A nanobody against a Nocardia EndoU domain-containing protein

The target is an EndoU domain-containing protein from Nocardia, and the sequence used here may be just one domain of it.

Target sequence: MPNKTEFPDTDDWEDDKIIDRIVDVAKNPDQPPVLQDNGNWKVNGTRNGVQIEVIVAPDGSVVTGYPIGGEGVVRNDANGDPIK

Starting nanobody: EVQLVESGGGLVQPGGSLRLSCTTSTSIFDFNSLGWYRQAPGKQRELVASITSSGSTNYADSMKGRFTISRDNARNTVFLEMNNLTTEDTAVYYCNARIGIGGDSSLDYWGQGTQVTVSS

This is the structural model for those sequences.
Amino acid sequence: MPNKTEFPDTDDWEDDKIIDRIVDVAKNPDQPPVLQDNGNWKVNGTRNGVQIEVIVAPDGSVVTGYPIGGEGVVRNDANGDPIK
Amino acid sequence: EVQLVESGGGLVQPGGSLRLSCTTSTSIFDFNSLGWYRQAPGKQRELVASITSSGSTNYADSMKGRFTISRDNARNTVFLEMNNLTTEDTAVYYCNARIGIGGDSSLDYWGQGTQVTVSS
Repeated sequence: MPNKTEFPDTDDWEDDKIIDRIVDVAKNPDQPPVLQDNGNWKVNGTRNGVQIEVIVAPDGSVVTGYPIGGEGVVRNDANGDPIK
Repeated sequence: EVQLVESGGGLVQPGGSLRLSCTTSTSIFDFNSLGWYRQAPGKQRELVASITSSGSTNYADSMKGRFTISRDNARNTVFLEMNNLTTEDTAVYYCNARIGIGGDSSLDYWGQGTQVTVSS
């Protein structure tokens, strides 16, 4: 995905585990939530060596979650090619 | 484990009512893109209704006033109450979760579907 980060492509990061860890960060963030300009909340937490950022709507639902760094995380440039 | 299991479909006469149920795994229930779609033979799958974890709802225009989506947080279950059914409502009804990961990437999960048939 252009300009996006991806979770590690390992058995420890299968879809079910990605979902569970995103939800866990949303409910138990490592730092206080930060209110964004659009009214959503940004929360962060590290799980299994990956730093995860989760966007939470005002009603408490999870909008999305993505890795921002850590072991095995791939960052992509504007063409969708991995950045080292 | 990600699971979506529909139930409650069947045969009903025009003007009748049905309540569909969709039970989800705990983790998936907290995402804000849960709802119901339907697909009639020869037609594209269409949104019926969606509901957020806080209970905010959205309905396709053609379902307004006849269908009600609701949720039971204790049972991780989403319901679709369908009233004043017509033959045009005959379709397979699917529970859906669309889960955003990694920015614009998403995971789509669908149940197996439950048949609703409205016939005399």

Both chains are numbered sequentially, without an antibody numbering scheme. The site on the target has a helical part, which presents I18, I19, I22 and V23 along with the charged D15, D16 and K27. It also includes a loop carrying A57 and D59 to V62, which runs into the strand from V63 to P67, and the N-terminal residues M1, K4 and F7.

The starting nanobody engages this site mostly through CDR3. Its G100 and G102 use their backbones to hydrogen-bond with target T64 and G65, respectively. Its I101 rests against target I18, D104 against M1, and L107 against D15 and I19. From CDR1, D30 adds a main-chain hydrogen bond to target V62.

All the structures and shifts in binding below are computed by a model that judges predicted interfaces, and none is measured. Each mutant is made from, and compared with, the best design so far, which I call the incumbent.

Mutant 1. Where D30W is made in CDR1, the nanobody's predicted affinity slips. In the incumbent, D30 hydrogen-bonds to target V62 backbone to backbone, while the mutant cannot be placed on the target with any confidence. Tryptophan has the same backbone groups, so the trouble may be the bulk of its ring or the loss of the charge. We keep D30.

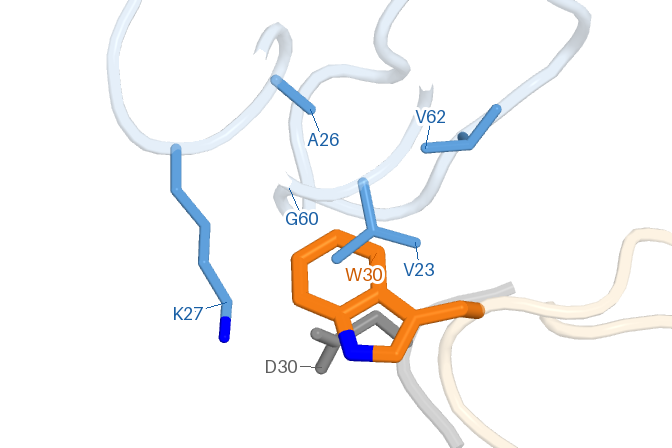
D30W near target V23, K27 and V62, with the old side chain in gray, the new one in orange and target residues in blue. These views use one predicted model apiece and draw its polar contacts as dashes; some don't hold up in repeat predictions, and the text doesn't count them.

Mutant 2. The predicted effect of D104E and L107P, made together in CDR3, is unfavorable for binding. Beforehand, D104 lies against target M1 and L107 against D15 and I19; afterwards there is no reliable pose to inspect. Glutamate only lengthens the acid, whereas proline removes a projecting hydrophobic group and constrains the backbone. That makes proline a plausible suspect, but the pair cannot be separated, and neither is kept.

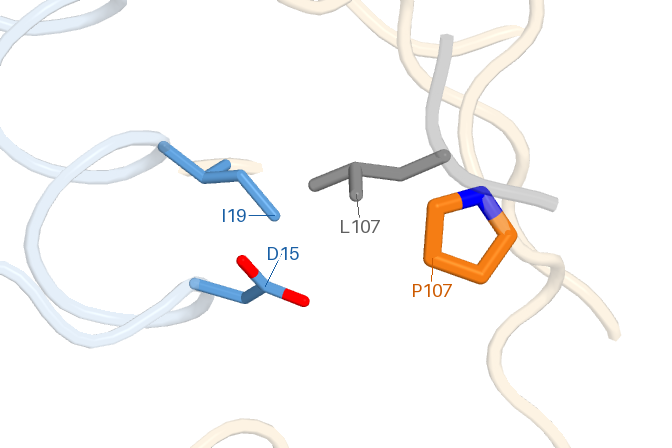
L107P with target D15 and I19.

Mutant 3. For S54K, in CDR2, the model reports impaired binding to the target. S54 has no consistent contact to lose, and the lysine mutant's placement is uncertain. One might expect a positive charge to suit the target loop that carries D59, but there is no sign of a benefit. The contacts do not explain the loss, and serine stays.

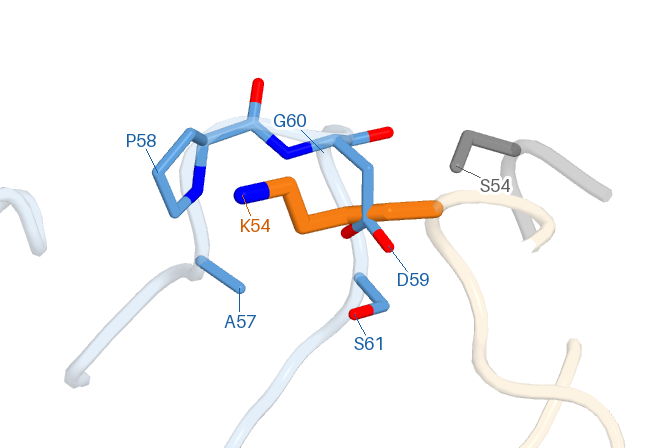
S54K laid onto the earlier design's pose, beside target A57 to S61.

Mutant 4. With F31D in CDR1, predicted affinity falls. F31 makes no persistent contact in the incumbent, and the mutant gives no trustworthy pose. The position does lie near target I19, I22 and V23, so I infer that a carboxylate, which is costly to strip of water, suits these greasy surroundings less well than an aromatic ring. We retain F31.

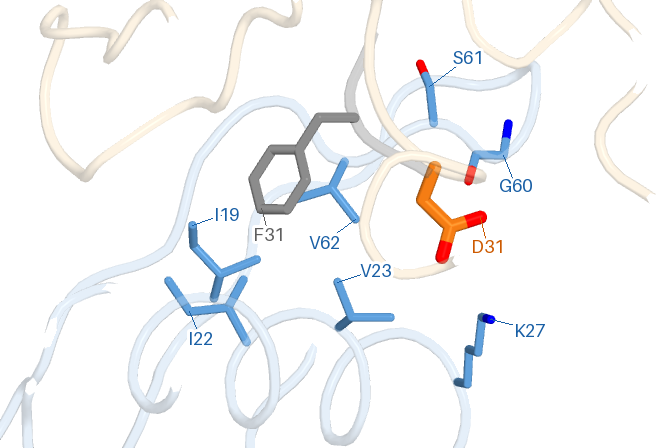
F31D laid onto the earlier design's pose, near target I19, I22, V23 and V62.

Mutant 5. N32G, also in CDR1, comes out roughly neutral for predicted binding. N32 only grazes target V63, so removing its side chain presumably costs little at this stage. The glycine mutant has no dependable pose, however, which limits what we can read into the tie. The starting design remains the incumbent.

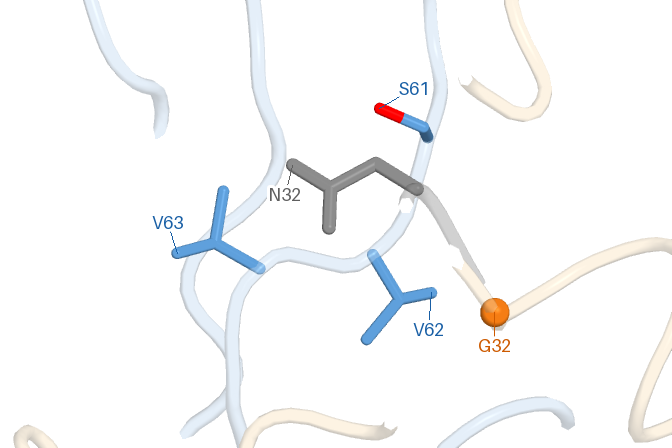
N32G laid onto the earlier design's pose, next to target S61, V62 and V63.

Mutant 6. Given L107I in CDR3, the model indicates improved binding. Leucine sits against target D15 and I19, and isoleucine keeps both while also reaching I18. The two side chains are the same size and similarly hydrophobic, so the gain probably comes from shape: branching closer to the backbone seems to fit this helical surface better. I107 is carried forward in the new incumbent.

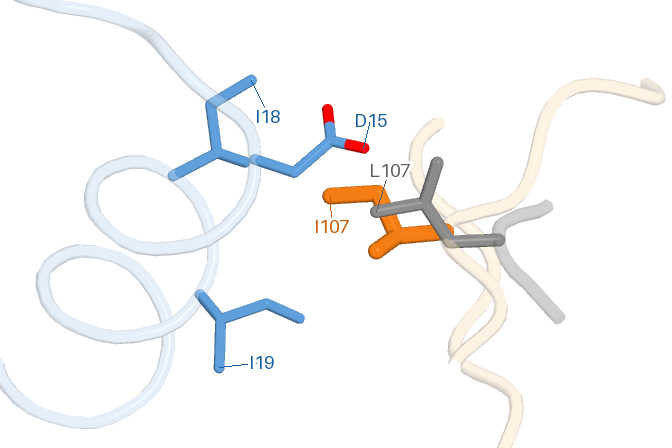
L107I with target D15, I18 and I19.

Mutant 7. When I99N is made in CDR3, predicted affinity drops sharply. I99 leans on target I19, and with asparagine in its place the model no longer settles on a credible complex. An amide needs hydrogen-bond partners, which an isoleucine side chain cannot supply. The likely reading is that this position has to be nonpolar, and I99 stays.

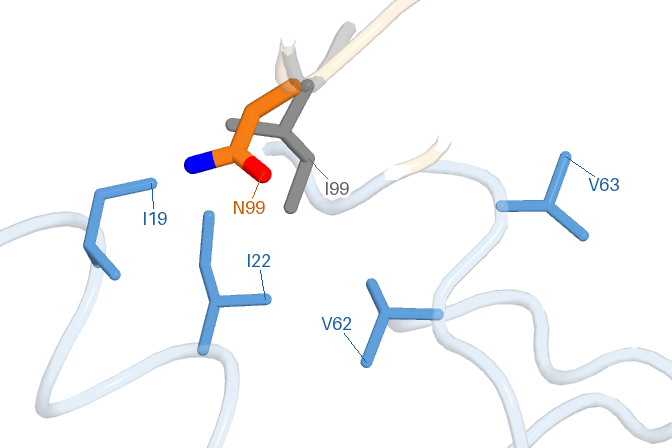
I99N laid onto the earlier design's pose, with target I19, I22, V62 and V63.

Mutant 8. The computed effect of G102T, in CDR3, is strongly unfavorable for binding. In the incumbent, G102 skims the target strand at T64, G65 and Y66, whereas the threonine mutant has no well-defined pose. Glycine allows a close approach and adopts backbone angles that other residues find difficult. A side chain branched right next to the backbone could interfere with either property. We keep the glycine.

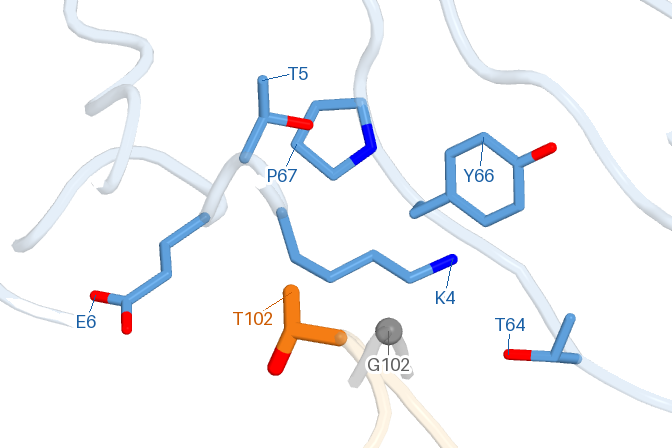
G102T with target K4, E6, T64, Y66 and P67.

Mutant 9. For F29Y, in CDR1, the model gives better binding to the target. Phenylalanine merely brushes target S61 and V62. Tyrosine settles against D59 and S61 and makes a main-chain hydrogen bond with V62. Elsewhere, the nanobody's F31 now meets target I19, while its I107 loses that contact. A ring with a polar tip plausibly suits this polar loop, although the new bond belongs to the backbone and not the hydroxyl, so reseating of CDR1 may be the real benefit. Y29 joins I107 in the incumbent.

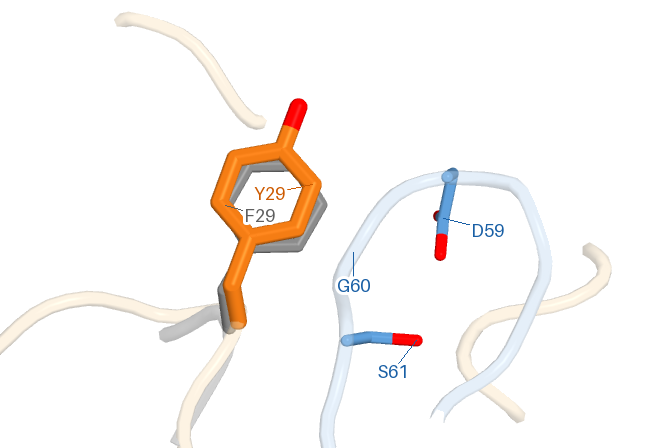
F29Y with target D59, G60 and S61.

Mutant 10. With G102D in CDR3, the nanobody's expected affinity declines. Glycine lightly touches target T64, G65 and Y66. Aspartate extends those glancing contacts to K4, T5, E6 and P67, but forms no salt bridge with K4 and brings its charge near the acidic E6. Since neutral threonine also loses here, and by more, charge cannot be the whole story. Limited room or a need for glycine's flexibility would fit both results, and G102 stays.

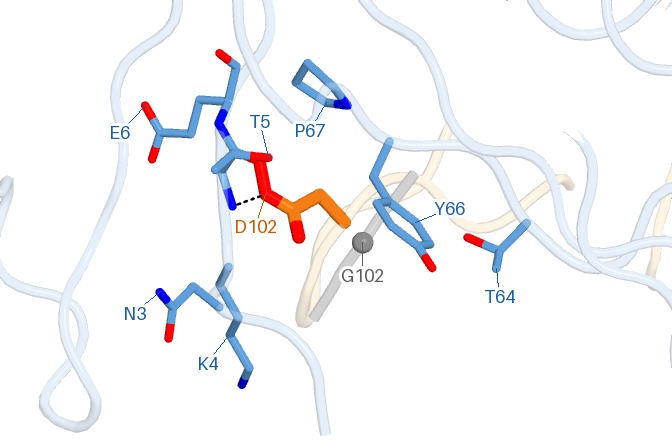
G102D among target K4, T5, E6, T64, Y66 and P67.

Mutant 11. Together, S33T in CDR1 and G100Y in CDR3 are predicted to favor binding. Neither serine nor threonine at position 33 keeps up a contact with the target. At position 100, glycine and tyrosine make the same backbone hydrogen bonds to target T64 and G65, so this strand pairing tolerates a large side chain. The contact gained is next door, where the nanobody's I99 reaches target I22. The changes may steady the loops in a useful shape, but neither can be credited alone. Both pass into the incumbent.

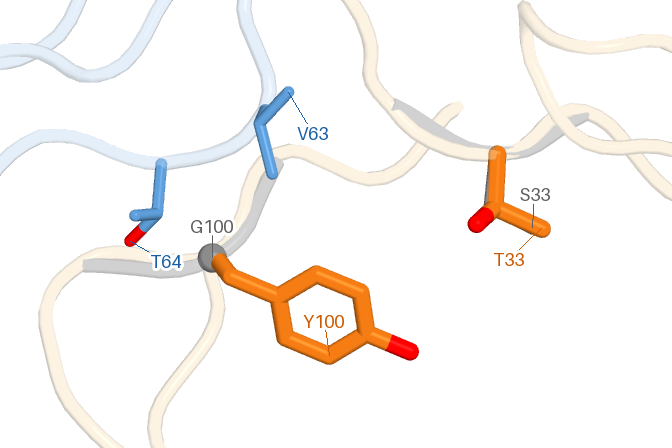
The mutant carrying G100Y and S33T, with target V63 and T64.

Mutant 12. For N32S, in CDR1, the model returns stronger binding. In the incumbent, N32 rests against target V63 and has a main-chain hydrogen bond with V62. Serine trades these for a hydrogen bond to the backbone of V63, and the nanobody's Y100 now lies against target T64. A short hydroxyl side chain seems to have the right reach for the strand's backbone, and may let CDR3 sit closer. This mutant becomes the incumbent.

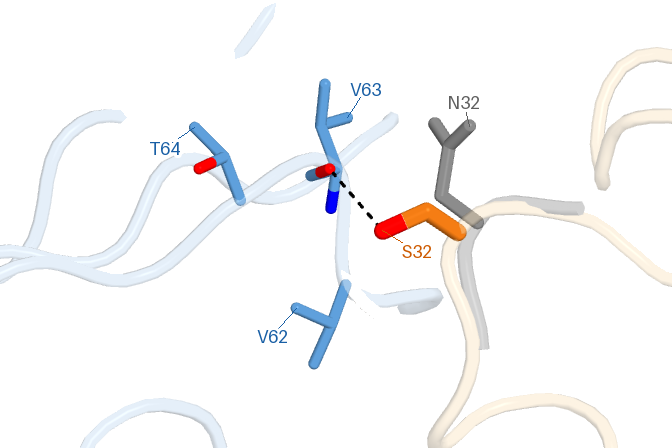
N32S with target V62, V63 and T64.

Mutant 13. Where I99L is made in CDR3, predicted affinity is essentially preserved. Leucine covers the same target residues as isoleucine, namely I19, I22 and V62, though the nanobody's Y100 gives up its side-chain contact with T64. Set beside the asparagine result, this suggests that the patch cares more about hydrophobicity than about branching. With nothing gained, I99 remains.

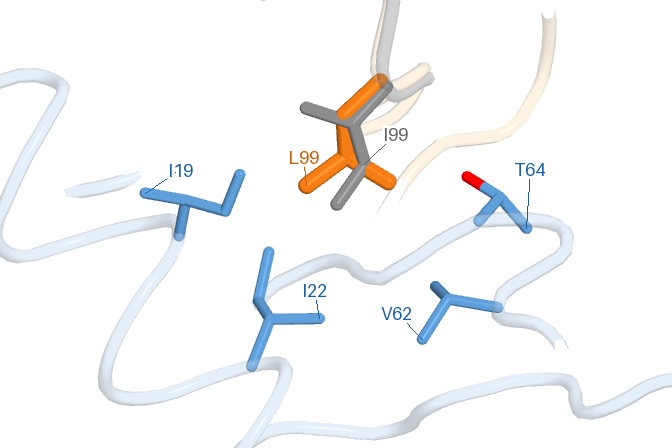
I99L with target I19, I22, V62 and T64.

Mutant 14. The modelled effect of I99V is about neutral for binding. The shorter valine holds on to target I19 but no longer reaches I22 or V62. Meanwhile the nanobody's I107 regains I19 and its F31 loses it. The hydrophobic side chains appear able to share out this surface in more than one way, which may offset the missing carbon. The incumbent is unchanged.

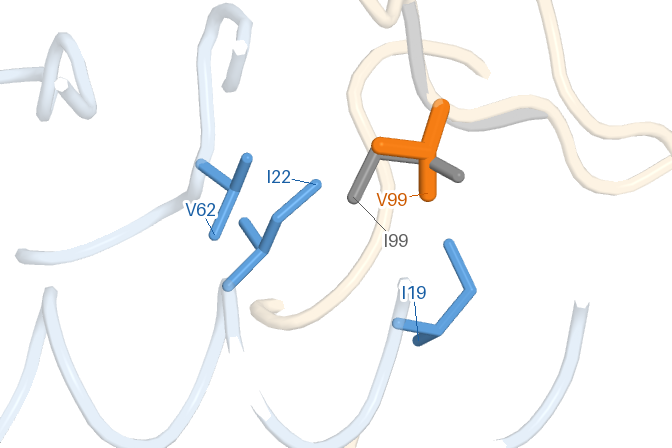
I99V with target I19, I22 and V62.

Mutant 15. For S32G, the model predicts severely impaired binding. The hydrogen bond from S32 to the target's V63 backbone disappears, and glycine finds no lasting contact. The nanobody's Y29 also loses its hold on target D59, S61 and V62. CDR1 seems to shift toward the helix, with S27 hydrogen-bonding to target D20 and F31 meeting I22 and V23, but these gains do not compensate. Why was glycine tolerated in mutant 5? Probably because it then replaced a marginal asparagine, before Y29 was in place, whereas now it removes an anchor for the loop. We keep S32.

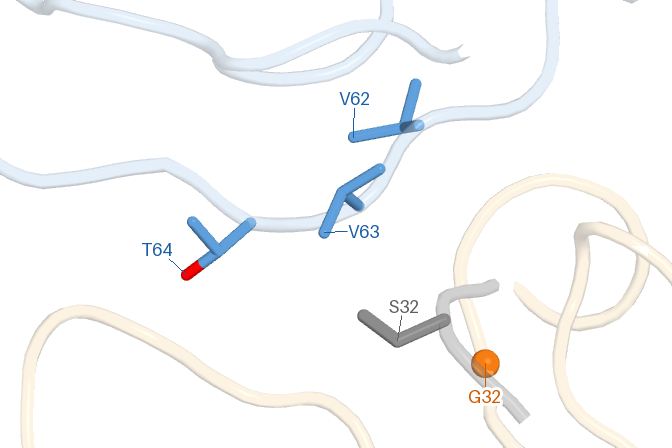
S32G with target V62, V63 and T64.

Mutant 16. With G103D in CDR3, predicted affinity holds about level. Glycine has only slight contact with target M1 and K4. Aspartate forms a salt bridge with K4, and the nanobody's G102 gains backbone hydrogen bonds to target T64 and G65. The richer contacts bring no clear advantage, perhaps because the ion pair only repays the cost of shedding water and losing glycine's freedom. The change is not carried forward.

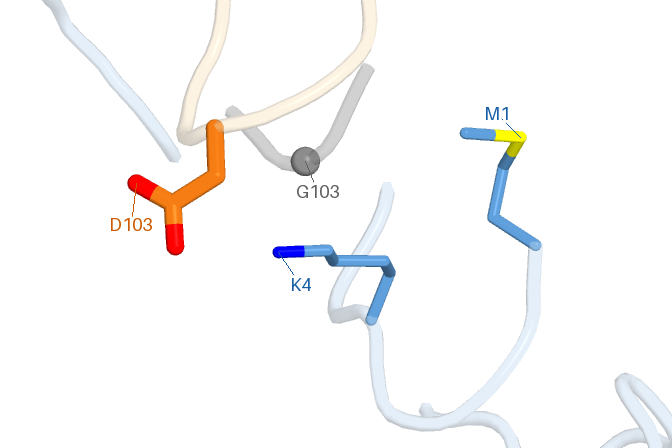
G103D with target M1 and K4.

The best design overall is mutant 12, which carries F29Y, N32S, S33T, G100Y and L107I. It is predicted to bind far better than the starting nanobody, and its interface is modelled with confidence.

Final nanobody: EVQLVESGGGLVQPGGSLRLSCTTSTSIYDFSTLGWYRQAPGKQRELVASITSSGSTNYADSMKGRFTISRDNARNTVFLEMNNLTTEDTAVYYCNARIYIGGDSSIDYWGQGTQVTVSS

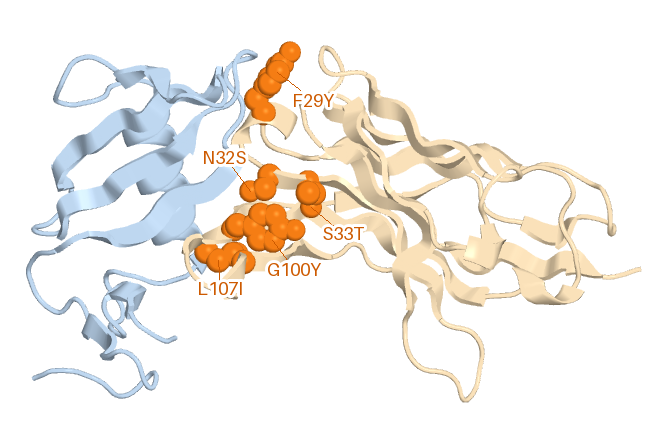
The whole final complex, with the target in pale blue, the nanobody in pale orange and the side chains that differ from the start as orange spheres.

For this target, the predictions favor a binder that covers the hydrophobic helical face while hydrogen-bonding to the backbone from V62 to G65. On the helical side, nanobody position 99 needs an aliphatic side chain for target I19, I22 and V62, with isoleucine, leucine and valine performing about equally. Isoleucine is preferred to leucine at 107, against target D15 and I18, and phenylalanine suits position 31, against I19. Along the loop and strand, the model favors tyrosine at 29 for target D59, S61 and V62, and serine at 32 for the V63 backbone. Position 100 pairs its main chain with target T64 and G65, and its tyrosine is supported only in combination with T33.

Around that core, the nanobody's D30 meets target V23, I101 meets F7 and D104 meets M1, while S53 and Y109 hydrogen-bond to target S61 and D16, respectively. The framework residue E1 sits near the like-charged target D16, a possible liability that remains untested.

The predictions argue against asparagine at nanobody position 99, aspartate at 31, tryptophan at 30, lysine at 54, and D104E combined with L107P. They favor keeping glycine at 102 and not cutting S32 back to glycine, and they offer no clear reward for a salt bridge from position 103 to target K4.